Substitutions in a nanobody against a Bacillota OmpR/PhoB-type domain

The target is an OmpR/PhoB-type domain-containing protein from Bacillota.

Target sequence: MNPVEIDKHIFYDPEQKKLICDHKTIELTPYQTKILDLLVKADGHVVLRKDLMIALWQTEQYIGAGTLTTHISRLRQKLKKETGTPIICTAKGKGYYVPQTVEK

Starting nanobody, numbered sequentially along the chain: QVKLQESGGGLVQPGESLTLSCAVSVRYFSLVPLGWYRQAPGKQREMVASISTFGGTRYLDSVKGRFTVSRDNTKNTVKLQMNSLKPEDTAIYYCNALDLVRGRLEKYWGQGTQVTVSS

Structure prediction before any mutation:
Amino acid sequence: MNPVEIDKHIFYDPEQKKLICDHKTIELTPYQTKILDLLVKADGHVVLRKDLMIALWQTEQYIGAGTLTTHISRLRQKLKKETGTPIICTAKGKGYYVPQTVEK
Amino acid sequence: QVKLQESGGGLVQPGESLTLSCAVSVRYFSLVPLGWYRQAPGKQREMVASISTFGGTRYLDSVKGRFTVSRDNTKNTVKLQMNSLKPEDTAIYYCNALDLVRGRLEKYWGQGTQVTVSS
């Protein structure tokens, strides 16, 4: 599977589970990788907080939302530091998304 | 389309074991939370076991210690090892997958496999 361009000069390689910015590999934790995988798989659609938590930790049982918020905050800070942009957007009151670059 | 096919059900005596297997056809299996549900006649469908994308597991209290859920991301399968079976475990067992469709987790089900534990 080919790397997916998720922003200018920023590619996500779903096969190697690595983020690439200007030919440099950015290392992600297992949680950061899975979060980015899910958001990229959503093709620019908003992924609800509930659905992210179910996918990451539980199928149908609630776990604390603060844990997701912490992982998202750390990932956004890392992405901003390494690439110049946080990449992950917040849909207020709903969840998160990675805007899709669509070539037509 | 997500497709699920259960196998391994049957008739057993109390105390015996069964292994259920579910073959899952989905685009990104490693990103799919999976689980097993069961439904006895006249009862509501209930969660028996679930397994997250990281391999974390959850169980119905009455099966803890007897049942083990596992996933194989190379074979795209989820299994339920059922030990020390009891008559109250008799039910149709359904494989369940949660696939992300347009940003939402949608539930998908197999046709079910019958497990009968004689009394």

All structures and effects reported here come from a structural model and, though plausible, have not been verified by experiment.

The Y28L mutant is predicted to bind about as tightly as its parent, the starting nanobody. Tyr28 in CDR1 lies against Met1 and Lys41 of the target, and leucine keeps only the Lys41 contact. The aromatic ring and its reach to Met1 therefore appear to contribute little. The parent keeps Tyr28.

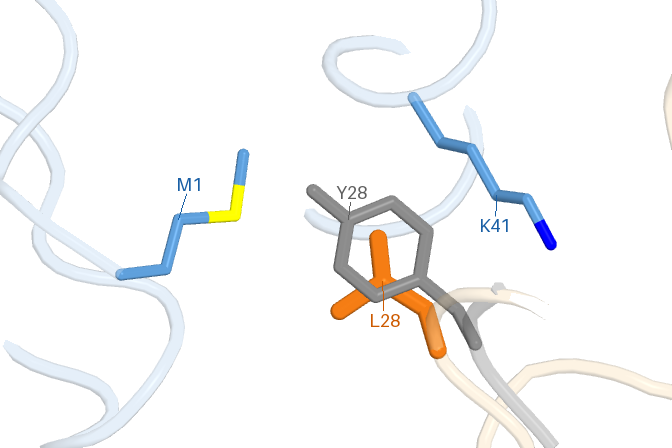
Y28L beside target Met1 and Lys41, with the old side chain in gray, the new one in orange and target residues in blue. In every panel, a dashed line is a polar contact in that particular model; some don't hold up in repeat predictions, and the text doesn't count them.

L105I, in CDR3, is predicted to bind more tightly. Leu105 rests on Asp51 and Ile54 of a target helix, and its backbone hydrogen-bonds to Asp51. Isoleucine keeps both side-chain contacts and adds target Ala55, although the hydrogen bond is lost, as is one from nanobody Thr53 to the Ala55 backbone. Branching closer to the main chain may give a snugger nonpolar fit that outweighs these losses. This mutant becomes the parent.

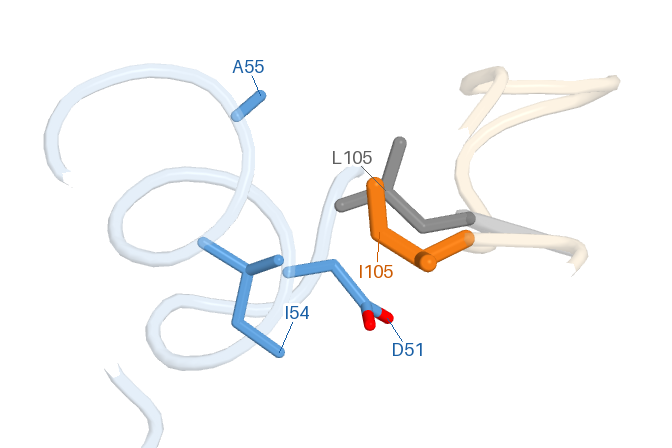
L105I with target Asp51, Ile54 and Ala55.

The double mutant L31D/R102H is predicted to bind much more weakly. In CDR1, Leu31 lies against target Asp37. Aspartate there forms salt bridges with target Lys17 and Lys41 and a backbone hydrogen bond to Lys34, but also puts a negative charge beside Asp37. In CDR3, His102 touches target His45 as arginine does. Elsewhere, the contacts of nanobody Tyr28 with Lys41 and Phe54 with target Leu56 disappear, along with a backbone hydrogen bond between nanobody Ser30 and Lys34. The new salt bridges apparently fail to compensate, though the cost cannot be assigned to either substitution alone.

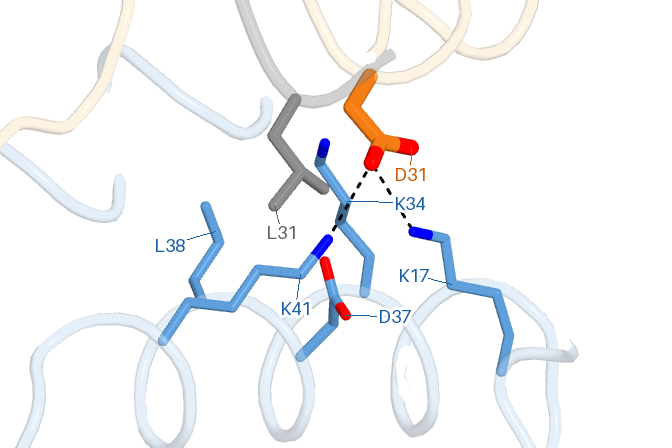
L31D among target Lys17, Lys34, Asp37, Leu38 and Lys41.

Much weaker binding is also predicted for P33S/I51S, which the model cannot place reliably on the target. In the parent, Pro33 of CDR1 sits against target Ala55 and Gln58, while Ile51 of CDR2 only grazes Gln58. Serine removes the rigid proline ring at one position and a hydrophobic side chain that probably supports the nanobody fold at the other. Either change could be responsible.

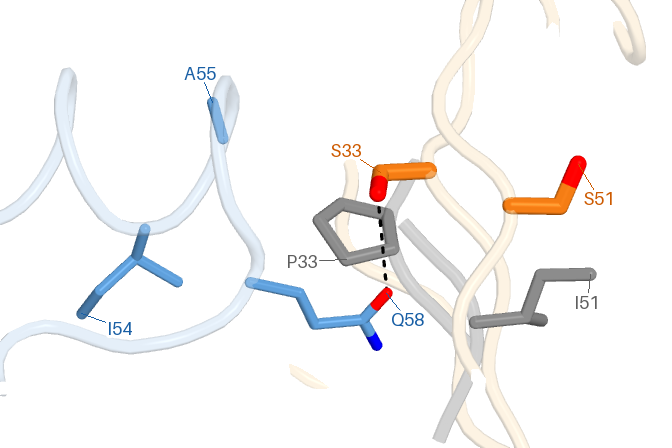
P33S/I51S with target Ile54, Ala55 and Gln58.

With L98T, the nanobody is predicted to bind far more weakly, and no dependable binding arrangement emerges. Leu98, near the start of CDR3, makes only marginal contact with target Ile54 and Gln58, so the direct contacts do not explain an effect this large. One possibility is that leucine braces the loop in a way the smaller, more polar threonine cannot.

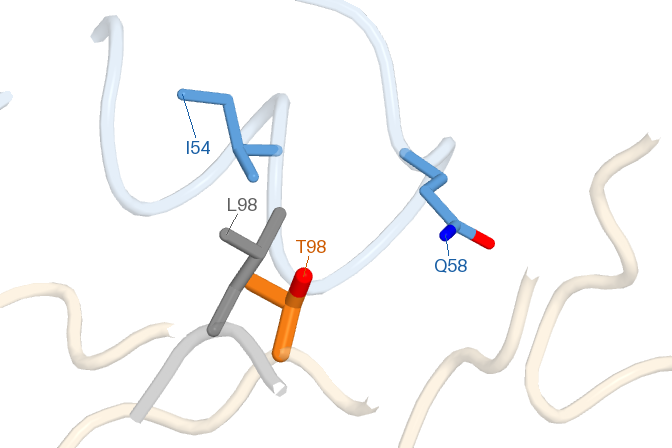
L98T near target Ile54 and Gln58.

I105F is predicted to bind much more weakly than the parent. Phenylalanine touches the same target residues as isoleucine, namely Asp51, Ile54 and Ala55. The backbone hydrogen bond to Asp51 returns, as does the bond from nanobody Thr53 to the Ala55 backbone, while nanobody Pro33 loses contact with target Gln58. These changes hardly account for the decline, which may reflect an aromatic ring too bulky to sit well against the helix.

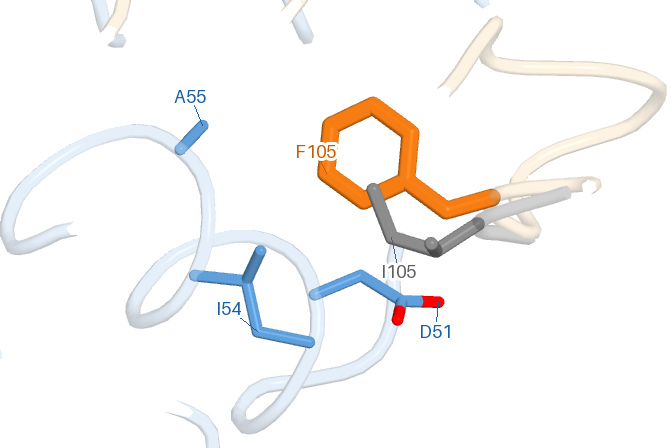
I105F against target Asp51, Ile54 and Ala55.

For G103H, the prediction is far weaker binding, with no well-defined complex. Gly103 in CDR3 skims target Ala42, the loop from His45 to Leu48, and Asp51. Being near so many residues without a side chain suggests that there is little room for an imidazole ring. Glycine may also permit a backbone turn that other residues adopt less readily.

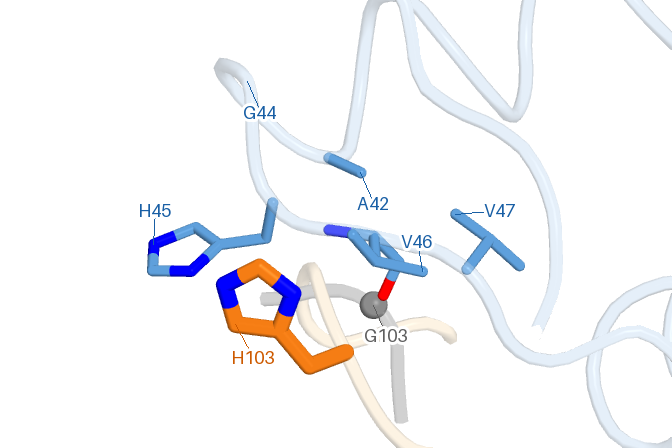
G103H laid onto the parent's pose, with target Ala42, Gly44, His45, Val46 and Val47.

I51F/D99N is predicted to bind much more weakly. Asp99 in CDR3 forms a salt bridge with target Lys41, which neutral asparagine reduces to a hydrogen bond. Phe51 gains a backbone hydrogen bond to target Gln58, which Ile51 only brushes, and nanobody Phe54 picks up target Ile35 and Trp57. However, nanobody Ser30 and Ser52 lose their backbone hydrogen bonds to target Lys34 and Gln58, respectively. Loss of the charge pair is a plausible cause, but so is a shift in CDR2 around the larger residue 51.

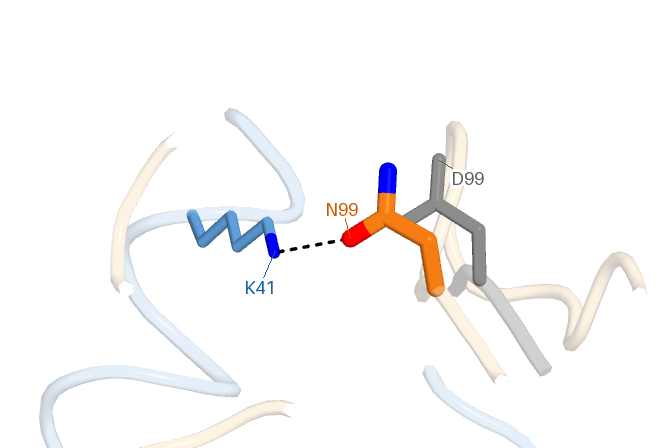
D99N beside target Lys41.

The I105M mutant is predicted to bind more weakly. Methionine retains the contacts with target Asp51, Ile54 and Ala55, and restores both the backbone hydrogen bond to Asp51 and the bond from nanobody Thr53 to Ala55. Leucine and phenylalanine at position 105 allow the same bonds and also fall short of isoleucine. The shape of the side chain thus seems to matter more than these bonds, with a compact, β-branched group preferred to a flexible chain.

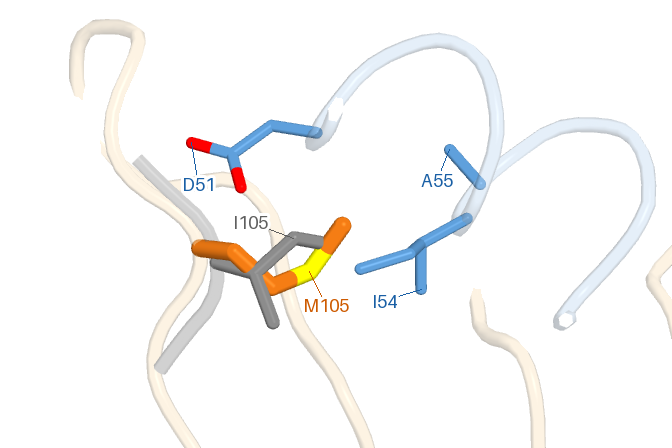
I105M against target Asp51, Ile54 and Ala55.

I105R is predicted to bind far more weakly and finds no reliable position on the target. Although arginine could in principle pair with target Asp51, it replaces an isoleucine that also covers the nonpolar Ile54 and Ala55. A long, charged side chain is probably a poor match for that surface.

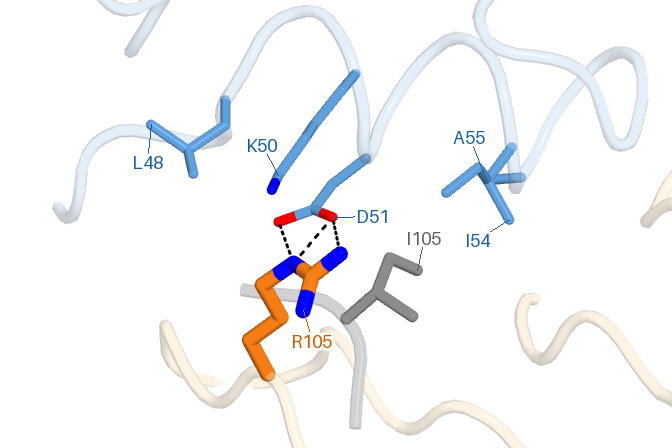
I105R with target Leu48, Lys50, Asp51, Ile54 and Ala55.

T53I, in CDR2, is predicted to bind more tightly. Thr53 lies against target Lys34, and isoleucine keeps this contact while extending to target Leu56. In CDR3, Arg104 also gains a hydrogen bond to the backbone of target Val46. In this parent the threonine no longer bonds to target Ala55, so giving up its hydroxyl probably costs little, and the added hydrocarbon suits a site between a leucine and the aliphatic stem of a lysine. The parent now carries T53I/L105I.

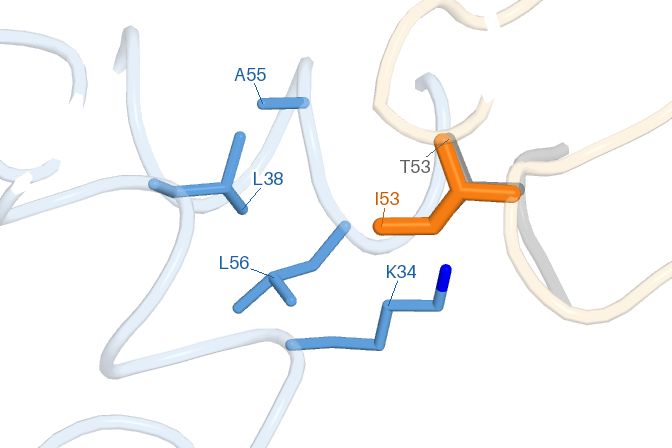
T53I with target Lys34, Leu38, Ala55 and Leu56.

Y28S/G103Q is predicted to bind much more weakly, and the model settles on no convincing complex. Serine removes the ring that meets target Met1 and Lys41, while glutamine adds a side chain where Gly103 passes close to the target's His45 to Leu48 loop. The earlier results with Y28L and G103H make position 103 the likelier cause, but serine at 28 is not tested alone.

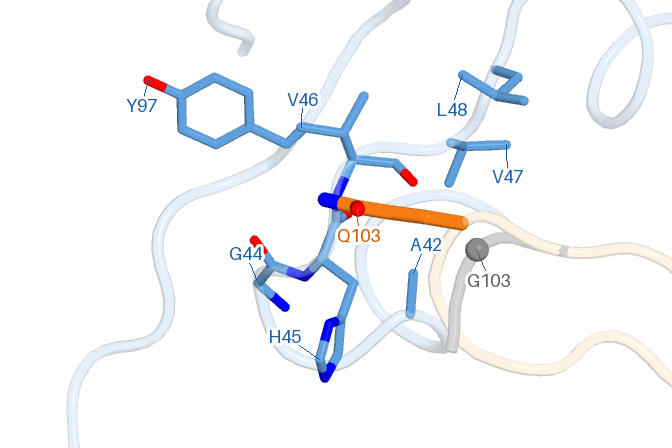
G103Q laid onto the parent's pose, with target Ala42, Gly44, His45, Val46, Val47, Leu48 and Tyr97.

E106V leaves predicted binding essentially unchanged. Neither glutamate nor valine at this CDR3 position makes a persistent contact with the target, which fits the indifference to a change from charged to nonpolar. A hydrogen bond appears between nanobody Arg58 and the backbone of target Gln58, without evident benefit. The parent retains Glu106.

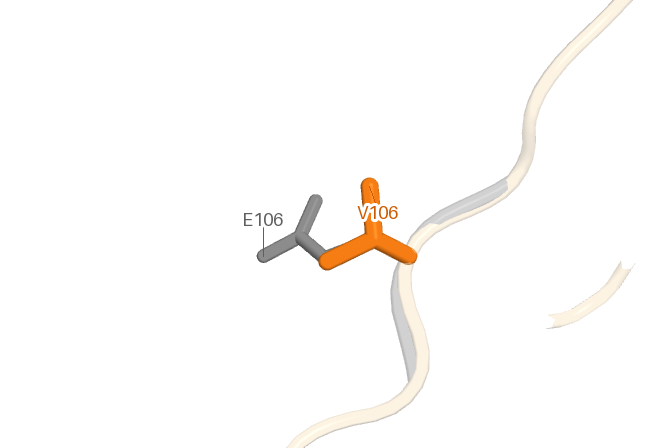
E106V, with no target residue near enough to be drawn.

The R102S mutant is predicted to bind far more weakly, with its placement on the target uncertain. Arg102 in CDR3 lies against target His45, and serine is probably too short to reach across that ring. Because this is a single substitution, it points to an important role for the arginine. It also leaves open that R102H contributes to the decline of L31D/R102H.

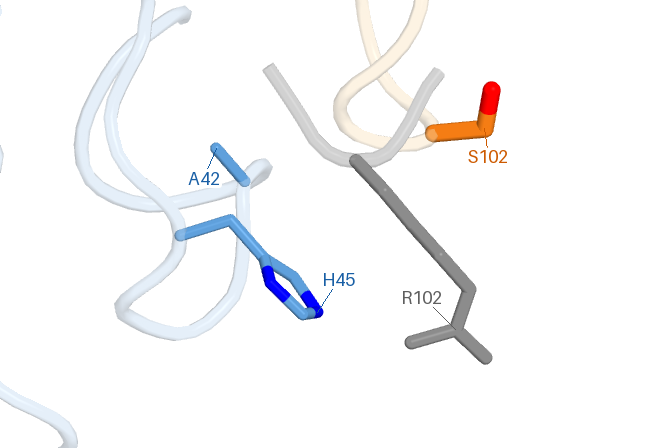
R102S with target Ala42 and His45.

Tighter binding is predicted for Y28T/S30D, both in CDR1. Thr28 gives up the tyrosine's contact with target Met1 but stays against Lys41 and hydrogen-bonds to it. Asp30 keeps the serine's backbone hydrogen bond to target Lys34 and adds salt bridges with Lys17 and Lys34, while nanobody Leu31 gains contact with target Leu38. Both new side chains suit this lysine-rich surface, and their separate contributions are unknown. Like Asp31 earlier, Asp30 lies near target Asp37, so that proximity need not be prohibitive, perhaps particularly when Leu31 stays in place. Both substitutions join the parent.

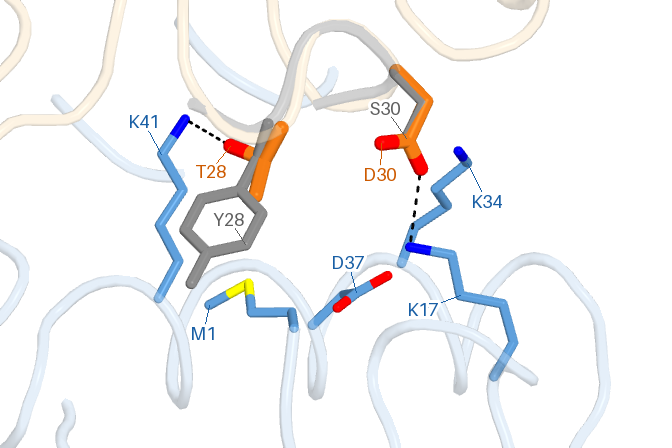
Y28T/S30D with target Met1, Lys17, Lys34, Asp37 and Lys41.

G103W is predicted to bind much more weakly, and no trustworthy complex is obtained. Tryptophan puts the largest side chain where glycine runs close to target Ala42, His45, Val46 and Val47. As with histidine, crowding or distortion of CDR3 is the likely explanation.

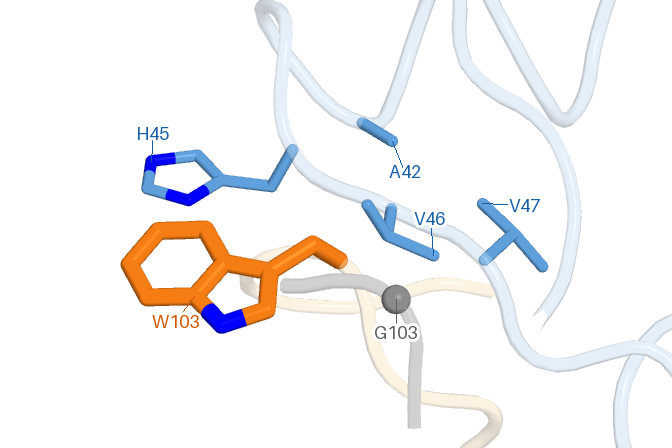
G103W with target Ala42, His45, Val46 and Val47.

The CDR2 mutant I53Y/R58D is predicted to bind far more weakly and cannot be positioned with confidence. Tyrosine may be too large for the site that Ile53 occupies between target Lys34 and Leu56. Aspartate reverses the charge of nanobody Arg58, which lightly contacts target Trp57, Gln58 and Thr59. The two effects cannot be separated.

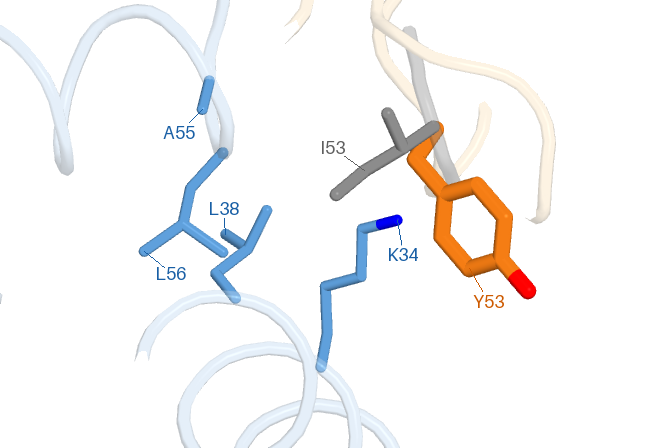
I53Y with target Lys34, Leu38, Ala55 and Leu56.

For I53N/G103K, predicted binding is again much weaker, without a reliable arrangement of the two chains. Asparagine puts a polar amide in place of the isoleucine that meets target Lys34 and Leu56, and lysine adds length and charge where Gly103 approaches the target loop. Since other replacements of Gly103 are very costly on their own, this mutant says little about Asn53.

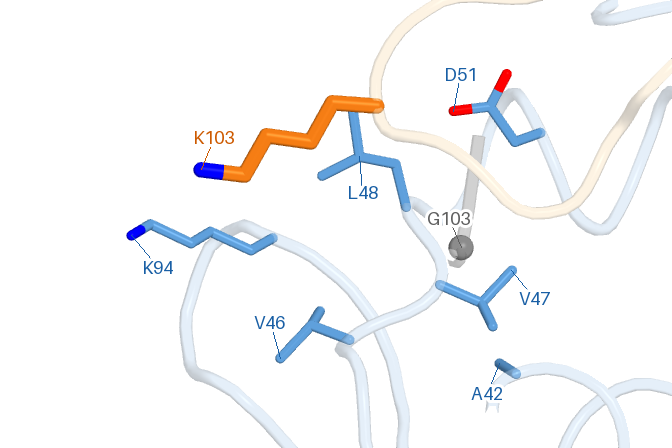
G103K laid onto the parent's pose, with target Ala42, Val46, Val47, Leu48, Asp51 and Lys94.

L34T is predicted to bind about as tightly as the parent. Nanobody Leu34, in CDR1, has only slight contact with target Gln58, and Thr34 forms a backbone hydrogen bond to it. As with E106V, an extra bond to Gln58 brings no clear gain, and the substitution is not carried forward.

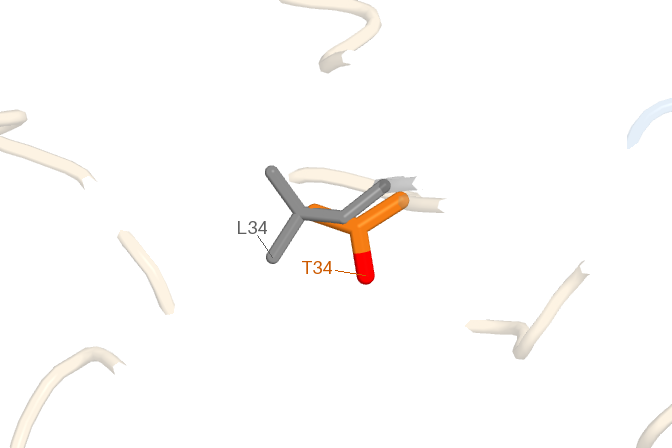
L34T, with no target residue within drawing range.

The best design is Y28T/S30D/T53I/L105I, which is predicted to bind much more tightly than the starting nanobody and has a confidently modelled interface. In this complex, the backbone hydrogen bond from nanobody residue 105 to target Asp51 is present again.

Final sequence: QVKLQESGGGLVQPGESLTLSCAVSVRTFDLVPLGWYRQAPGKQREMVASISIFGGTRYLDSVKGRFTVSRDNTKNTVKLQMNSLKPEDTAIYYCNALDLVRGRIEKYWGQGTQVTVSS

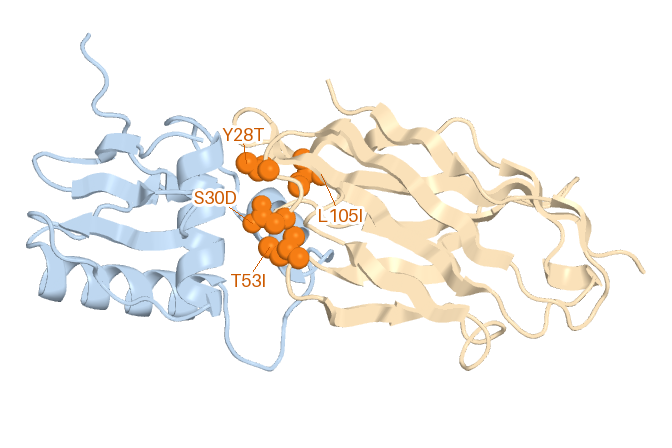
The final complex, with the target in pale blue, the nanobody in pale orange and the side chains that differ from the start as orange spheres.

The predictions favor a binder that combines polar partners for the target's lysines with compact nonpolar side chains on its helices. Nanobody Asp30 pairs with target Lys17 and Lys34, while Thr28 and Asp99 engage Lys41, although the evidence for each comes from double mutants. Isoleucine is the preferred residue among those tried at position 53, against target Lys34 and Leu56, and at position 105, against Asp51, Ile54 and Ala55, and single substitutions support both choices. Further nonpolar contacts come from nanobody Leu31 on target Asp37 and Leu38, Pro33 on Ala55 and Gln58, Phe54 on Tyr31, Lys34 and Leu56, and Leu100 on Leu38 and Val47. Along the target's His45 to Leu48 loop, the model favors a long arginine at 102 and glycine at 103, with Arg104 bonding to the Val46 backbone.

The predictions argue against adding bulk at nanobody position 103, shortening Arg102 to serine, replacing Leu98 with threonine, or placing an aromatic, long flexible or charged side chain at 105. The tested changes at nanobody positions 34 and 106 make little difference. Additional hydrogen bonds or salt bridges do not by themselves improve predicted binding, and appear to help only when the surrounding fit is preserved.